# Mutations in an antibody Fv against a Calx-beta domain-containing protein

Target, a Calx-beta domain-containing protein from a Candidatus Rokubacteria bacterium: MNDDVAGNVRFSNASYAVRVSAGTATITVTRSGGSAGGVTVSYATSDGTAVASVDYGATSGTLAFGPGVNSKTFTIPLLNNGGGNRTVTLTLSNPGGGAVLGSPSVAVLTIQPN

Starting Fv: VH: EVQLVESGGGLVQPGKSLKLSCEASGFTFSESPMHWVRQAPGRGLESVAYISAYGNVTKYADAVKGRFTVSRDNAKNLLFLQMNILKSEDTAMYYCARLKAPSDYWGQGTMVTVSS VL: DIQMTQSPSSLPASLGDRVTINCQASQDIGIHLNWYQQKPGKAPKLLIYYVNNLADGVPSRFSGSGSGRDSSFTISSLESEDIGSYYCQQGKGSPKTFGPGTKLEIK

Folding the sequences together gives this model.
Amino acid sequence: MNDDVAGNVRFSNASYAVRVSAGTATITVTRSGGSAGGVTVSYATSDGTAVASVDYGATSGTLAFGPGVNSKTFTIPLLNNGGGNRTVTLTLSNPGGGAVLGSPSVAVLTIQPN
Amino acid sequence: EVQLVESGGGLVQPGKSLKLSCEASGFTFSESPMHWVRQAPGRGLESVAYISAYGNVTKYADAVKGRFTVSRDNAKNLLFLQMNILKSEDTAMYYCARLKAPSDYWGQGTMVTVSS
Amino acid sequence: DIQMTQSPSSLPASLGDRVTINCQASQDIGIHLNWYQQKPGKAPKLLIYYVNNLADGVPSRFSGSGSGRDSSFTISSLESEDIGSYYCQQGKGSPKTFGPGTKLEIK
Repeated sequence: MNDDVAGNVRFSNASYAVRVSAGTATITVTRSGGSAGGVTVSYATSDGTAVASVDYGATSGTLAFGPGVNSKTFTIPLLNNGGGNRTVTLTLSNPGGGAVLGSPSVAVLTIQPN
Repeated sequence: EVQLVESGGGLVQPGKSLKLSCEASGFTFSESPMHWVRQAPGRGLESVAYISAYGNVTKYADAVKGRFTVSRDNAKNLLFLQMNILKSEDTAMYYCARLKAPSDYWGQGTMVTVSS
Repeated sequence: DIQMTQSPSSLPASLGDRVTINCQASQDIGIHLNWYQQKPGKAPKLLIYYVNNLADGVPSRFSGSGSGRDSSFTISSLESEDIGSYYCQQGKGSPKTFGPGTKLEIK
């Protein structure tokens, strides 16, 4: 671990799966390769086979990691509109505070039927 | 190699109809939302229609609502744009596109000219 | 629909210049702002997504900034291959909408 650099920010996994009955999906973003200072990263959802406002709530925002903070989460609302497996694309962007994007910076959430 | 190939453009009279097609290859078409984007000669880009991956949701620009219908055949990797009640202002190059960061896919376009 | 505006509409510039193009949205679009380049006779090419992330294969002389309603696009040092038209695009609403474009020309 290099503690004199801000590090990278990335999704904890390349893929996530959740049953629609859970009501929300929780997505973890991790900071690694360094922990110096405060950093930020933006996140956003976009349609795969799932459609915003039909299968999930469109979600975007910014996560802030304080010095030494290496994990943060955000949640995506799920809408039970029937159908089979559906996917949402997750994207990290605009790292700040000296951080860079790590891998994966694009991930897939699969919403599974009950 | 990804390809999107539009066809079906041509010269039509106002008030008539035309159906555009787009054949996709090199990516999983059935999992991708798709778009039609047009550009009048010498003018800027204008989104025309959106269709979800499964085809269950469509959305249209105000200028074409009620006249144009987007559809898809996921088994054949085809995207369509049915254009009814064509007007001279519909004259444009029509592009089939998959708009998804970090990279888009765009076709070469097919030209539609609406003139008497 | 979310309306997009751009300034300037035409931008004459010299090789090596720093070039800036501005874009405004009719409502808050957060980070959902992309930039496209179009060369004559070609389909548009995505340059920047989510305000300031370079698309695949795009040189680092291109950058973006802004959020909410106001965004800008910068070429740090103009090269001859950068001549063409540039469009901002909002990706928050459906349909996605483009700005009217900026034509970048050699002065």

The site is a patch of strands and adjoining loops, rich in small and polar residues. At one end, heavy P33 packs on target D47 and G48, heavy Y50 hydrogen-bonds to D47, and heavy E31, A53 and Y54 meet T49. Heavy K100 lies on target T89. At the other end, light Y50 covers target A44, T91 and S93, and light N53 hydrogen-bonds to N94.

Numbering is sequential along each chain. Every binding outcome, like every structure, comes from computation rather than measurement. Each mutant is compared with the parent sequence, the best design up to that point.

## Heavy S52->A and light N52->R

Heavy S52->A with light N52->R is predicted to improve binding. In CDR-L2, light R52 packs on target N94, which the shorter asparagine only grazed. Heavy position 52, in CDR-H2, stays at the fringe of target V51. Arginine's reach may help, although the two effects cannot be separated. This mutant becomes the parent sequence.

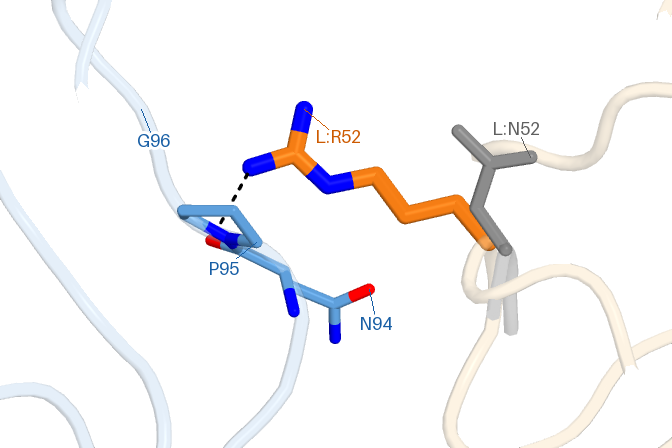
Light N52->R beside target N94, P95 and G96, with the old side chain gray, the new one orange and target residues blue. The close-ups each come from a single predicted structure, whose polar contacts are dashed; only those that persist from model to model count as bonds in the text.

## Heavy P33->N, Y54->F and K100->A

With heavy P33->N, Y54->F and K100->A, predicted binding is greatly reduced, and no reliable pose emerges. In the parent, heavy P33 packs on target D47, heavy Y54 on T49 and R86, and heavy K100 hydrogen-bonds to T89. The mutations remove a rigid ring, a hydroxyl and a long charged side chain across all three heavy CDRs, and any could matter. The parent is kept.

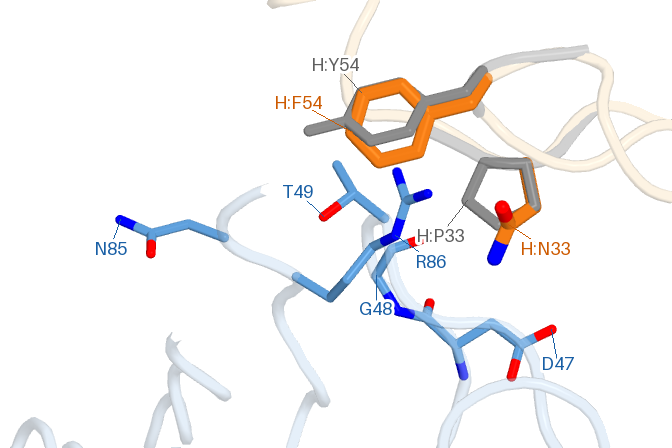
Heavy Y54->F and P33->N overlaid on the parent pose, near target D47, T49 and R86.

## Heavy P33->I and light Y50->R

Heavy P33->I plus light Y50->R is predicted to impair binding severely, leaving the docking uncertain. Light Y50 had spread its ring over target A44, T91 and S93, a surface that a flexible, charged arginine may cover poorly. Isoleucine could also disturb CDR-H1 beside target D47. Neither mutation is retained.

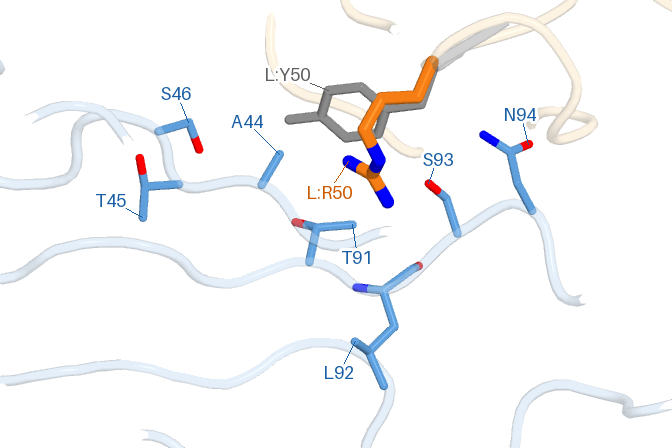
Light Y50->R placed on the parent pose, with target A44, T91, S93 and N94.

## Heavy A53->F, light R52->K and N53->H

Predicted binding falls sharply with heavy A53->F, light R52->K and light N53->H, and the complex cannot be placed with confidence. Heavy A53 had sat against target T49, where a phenyl ring may not fit. Both light mutations alter residues touching target N94, including the asparagine that bonds to its backbone. The parent stands.

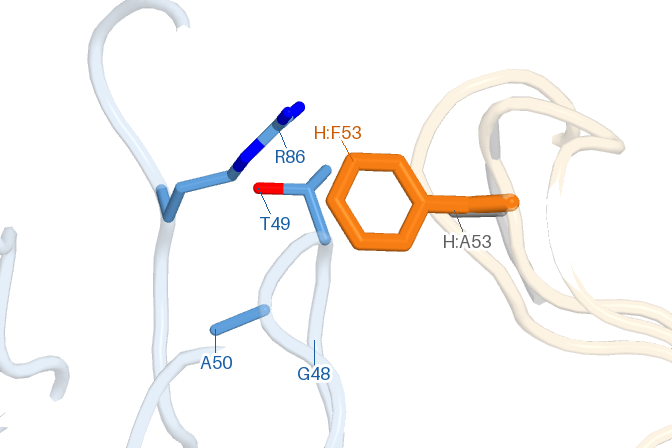
Heavy A53->F superimposed on the parent pose, near target G48, T49 and R86.

## Heavy A53->T, N56->M and light H32->Y

Combining heavy A53->T, heavy N56->M and light H32->Y greatly reduces predicted binding. Heavy T53 still packs on target T49, while heavy M56 loses asparagine's faint contact with V51. In CDR-L1, light H32 had bonded to target S60; tyrosine packs on A44, T45 and S60 and hydrogen-bonds to T45 and the T59 backbone.

However, heavy E31 leaves target T49, and light Y50 loses its S93 packing and N94 bond. The larger ring may gain its contacts by shifting the interface unfavorably. The mutant is dropped.

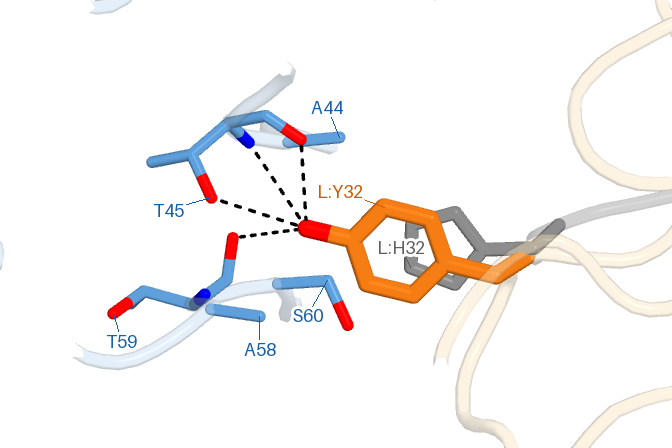
Light H32->Y among target A44, T45, T59 and S60.

## Heavy P33->S, light V51->N and N53->Y

Heavy P33->S, light V51->N and light N53->Y together are predicted to impair binding heavily, with no dependable pose. Light V51 had only brushed target N94, but light N53 packed on S93 and bonded to the N94 backbone. Tyrosine probably cannot reproduce that short-range geometry, and serine may loosen CDR-H1. The parent remains.

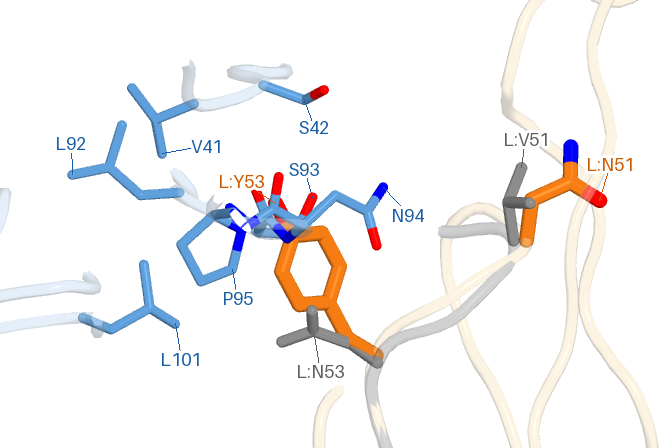
Light N53->Y and V51->N laid onto the parent pose, around target S42, S93 and N94.

## Heavy P33->I and light N53->Y

For heavy P33->I with light N53->Y, predicted binding is again far lower and the pose unresolved. Keeping light V51 does not rescue it. The residues that met target D47 and N94 are both replaced, so the cause remains ambiguous. Both mutations are discarded.

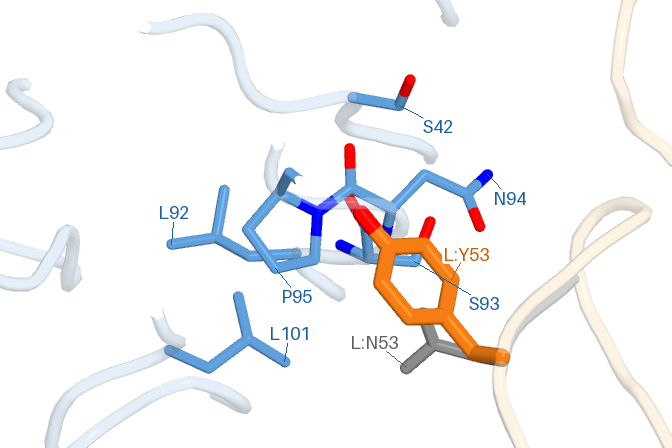
Light N53->Y overlaid on the parent pose, near target S93, N94 and P95.

## Heavy A101->Q and light R52->S

Heavy A101->Q with light R52->S leaves predicted binding essentially unchanged. Light S52 hydrogen-bonds to target N94 where arginine packed, suggesting that either contact can serve. Heavy position 101 makes no stable target contact before or after, though neighboring K100 loses its packing on target T89. The parent is retained.

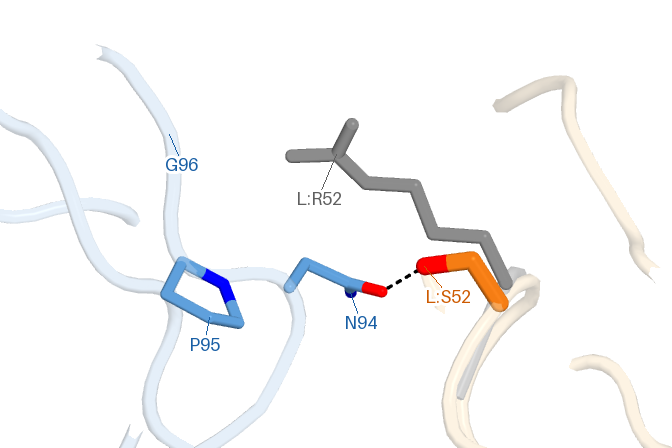
Light R52->S next to target N94, P95 and G96.

## Heavy Y50->F, N56->D and light V51->A

Predicted binding is improved by heavy Y50->F, heavy N56->D and light V51->A. Heavy F50 trades the hydrogen bond to target D47 for nonpolar packing on V51. Heavy D56 forms a salt bridge with target R86, where the neutral asparagine only skimmed V51. Light A51 gives up a marginal contact with target N94.

Elsewhere, heavy V57 gains target V54, heavy K100 bonds to the D47 backbone, and the light I31 backbone bonds to S60. Heavy E31 and P33 lose their packing, and light H32 its S60 bond. Charge pairing and nonpolar packing plausibly outweigh these losses. All three mutations enter the parent sequence.

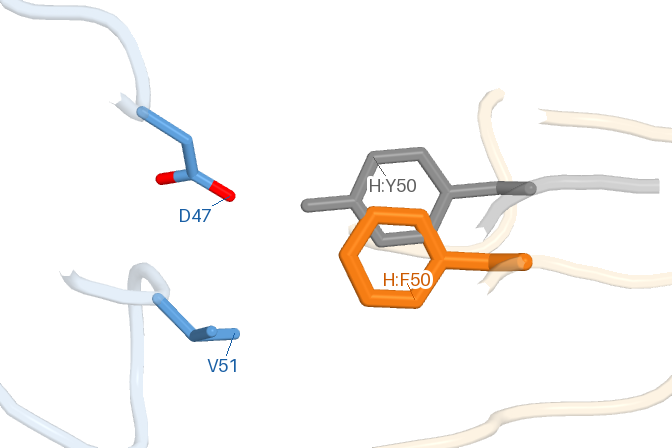
Heavy Y50->F with target D47 and V51.

## Heavy Y54->F and light Y50->E

Heavy Y54->F and light Y50->E cause a large drop in predicted binding, and no credible pose is found. Heavy position 54 keeps the ring that lay on target T49 and R86 but loses its hydroxyl. The more drastic change is light E50, whose carboxylate seems ill suited to the methyl groups of target A44 and T91. The parent is kept.

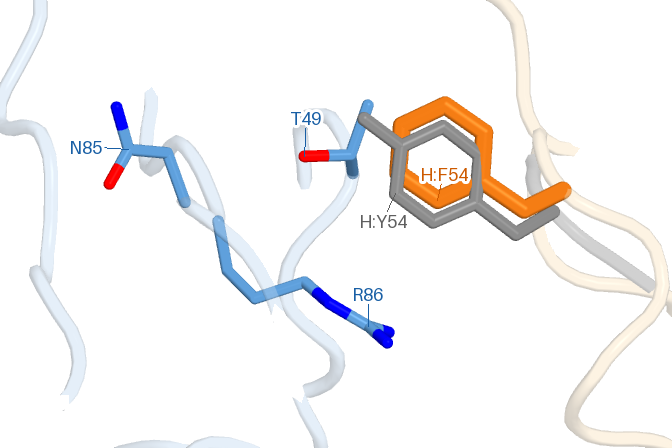
Heavy Y54->F placed on the parent pose, beside target T49, N85 and R86.

## Heavy F50->Y and light R52->N

Reverting heavy F50->Y and light R52->N is predicted to impair binding substantially. Heavy Y50 regains the bond to target D47 and still packs on V51, while light N52 packs on N94, which arginine only grazes in this parent. Light H32 loses target A44 and T45, and light K92 loses A58. The local contacts do not explain the decline; a shift in the light chain's seating might. Neither reversion is adopted.

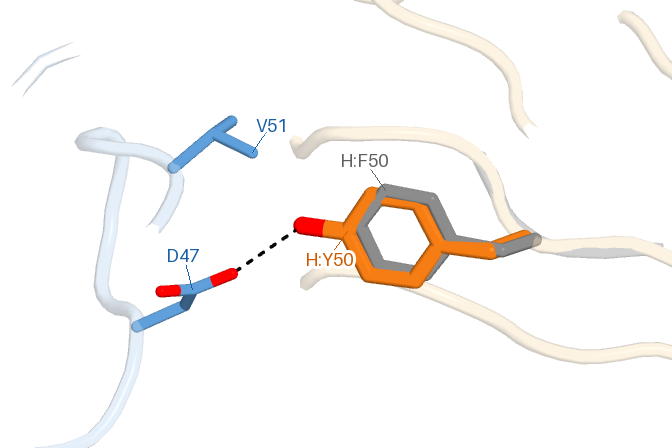
Heavy F50->Y near target D47 and V51.

## Heavy Y54->W and light N53->R

With heavy Y54->W and light N53->R, predicted binding is much reduced and the docking is indeterminate. Tryptophan may crowd target T49 and R86, and arginine may be too long to keep asparagine's bonds to target S93 and the N94 backbone. The parent stands.

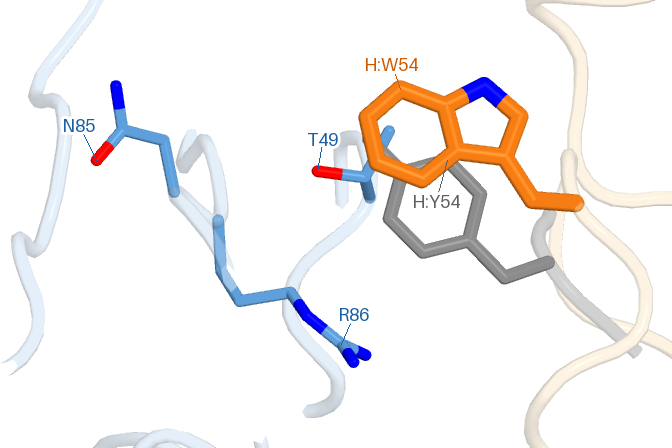
Heavy Y54->W superimposed on the parent pose, with target T49, N85 and R86.

## Heavy A101->P and S103->K

Heavy A101->P with S103->K improves predicted binding. Neither CDR-H3 position touches the target steadily before or after, and light H32 loses its packing on target S60, so contacts do not account for the gain. Proline might stiffen the loop that presents heavy K100. Both mutations are carried forward.

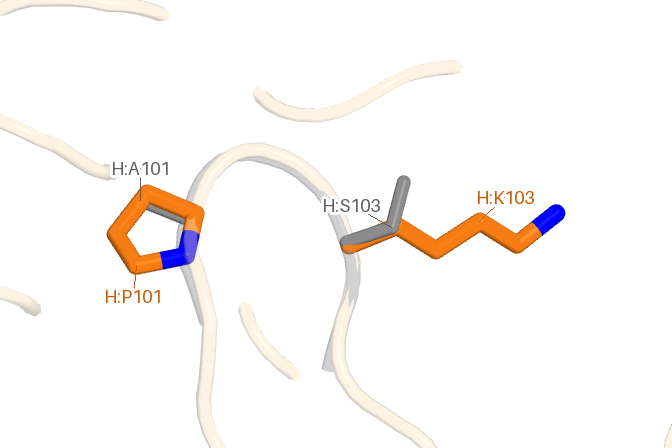
Heavy A101->P and S103->K, with no target residue close enough to be drawn.

## Heavy Y54->N, light Y50->D and R52->K

Heavy Y54->N, light Y50->D and light R52->K are predicted to impair binding severely, yielding no trustworthy pose. Two aromatic rings, one on target T49 and R86 and one on A44 and T91, give way to short polar groups that probably cover neither surface. Lysine beside target N94 is the milder change. The mutant is set aside.

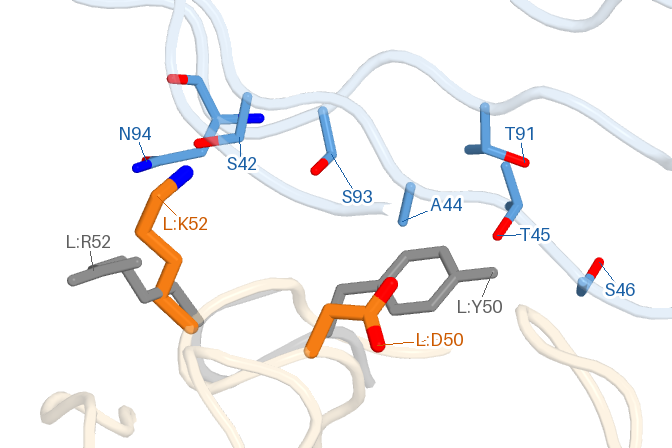
Light Y50->D and R52->K laid onto the parent pose, near target A44, T91 and N94.

## Heavy K100->I and light K92->L

Predicted binding is strongly reduced by heavy K100->I with light K92->L. Heavy K100 had hydrogen-bonded to target T89 and the D47 backbone; isoleucine has no side-chain donor and merely grazes S46 and D47. In CDR-L3, light K92 had packed on target A58, which leucine scarcely reaches. Lysine's length and amine appear useful at one or both positions. The parent is retained.

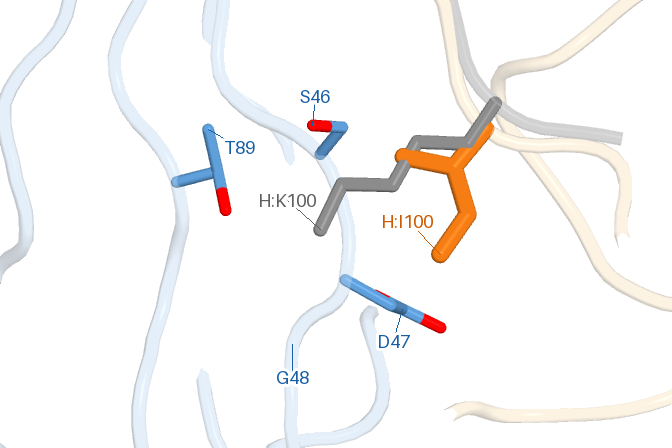
Heavy K100->I with target S46, D47, G48 and T89.

## Final design and the target's preferences

The best design carries heavy Y50->F, S52->A, N56->D, A101->P and S103->K, with light V51->A and N52->R. Its modelled interface is confident, and predicted binding is greatly improved over the start.

Final Fv: VH: EVQLVESGGGLVQPGKSLKLSCEASGFTFSESPMHWVRQAPGRGLESVAFIAAYGDVTKYADAVKGRFTVSRDNAKNLLFLQMNILKSEDTAMYYCARLKPPKDYWGQGTMVTVSS VL: DIQMTQSPSSLPASLGDRVTINCQASQDIGIHLNWYQQKPGKAPKLLIYYARNLADGVPSRFSGSGSGRDSSFTISSLESEDIGSYYCQQGKGSPKTFGPGTKLEIK

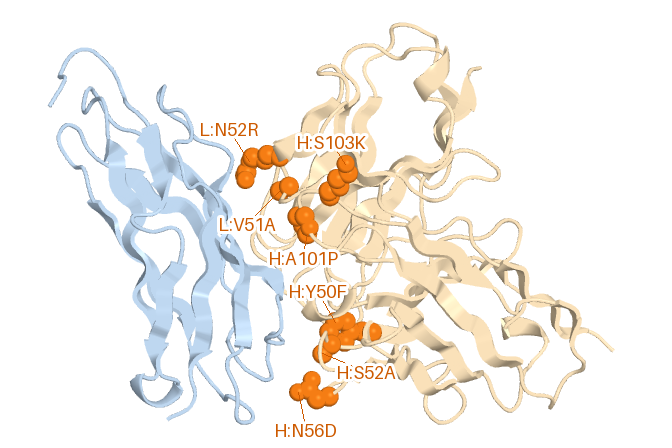
The final complex, with the target pale blue, the Fv pale orange and side chains that differ from the start as orange spheres.

Because every mutant combines mutations, individual preferences are inferences. In CDR-H2, the predictions favor nonpolar heavy F50 and V57 on target V51, small heavy A53 on T49, heavy Y54 on T49 and R86, and acidic heavy D56 opposite R86. In CDR-H3, they favor a long donor, heavy K100, reaching target T89 and the D47 backbone, with heavy P101 and K103 away from the surface.

On the light chain, they favor the Y50 ring over target A44 and T91, and the compact N53 amide at target S93 and N94. Light I31 and K92 add packing on target A44, S60 and A58, and light position 52 appears to accept arginine or serine.

The predictions argue against charge at light position 50, bulk at light 53 or heavy 53, and replacing heavy Y54 or K100. Heavy P33 is also best kept, although its direct contact appears dispensable. Extra local hydrogen bonds, as with light Y32 or heavy Y50, do not ensure better predicted binding when contacts elsewhere are lost.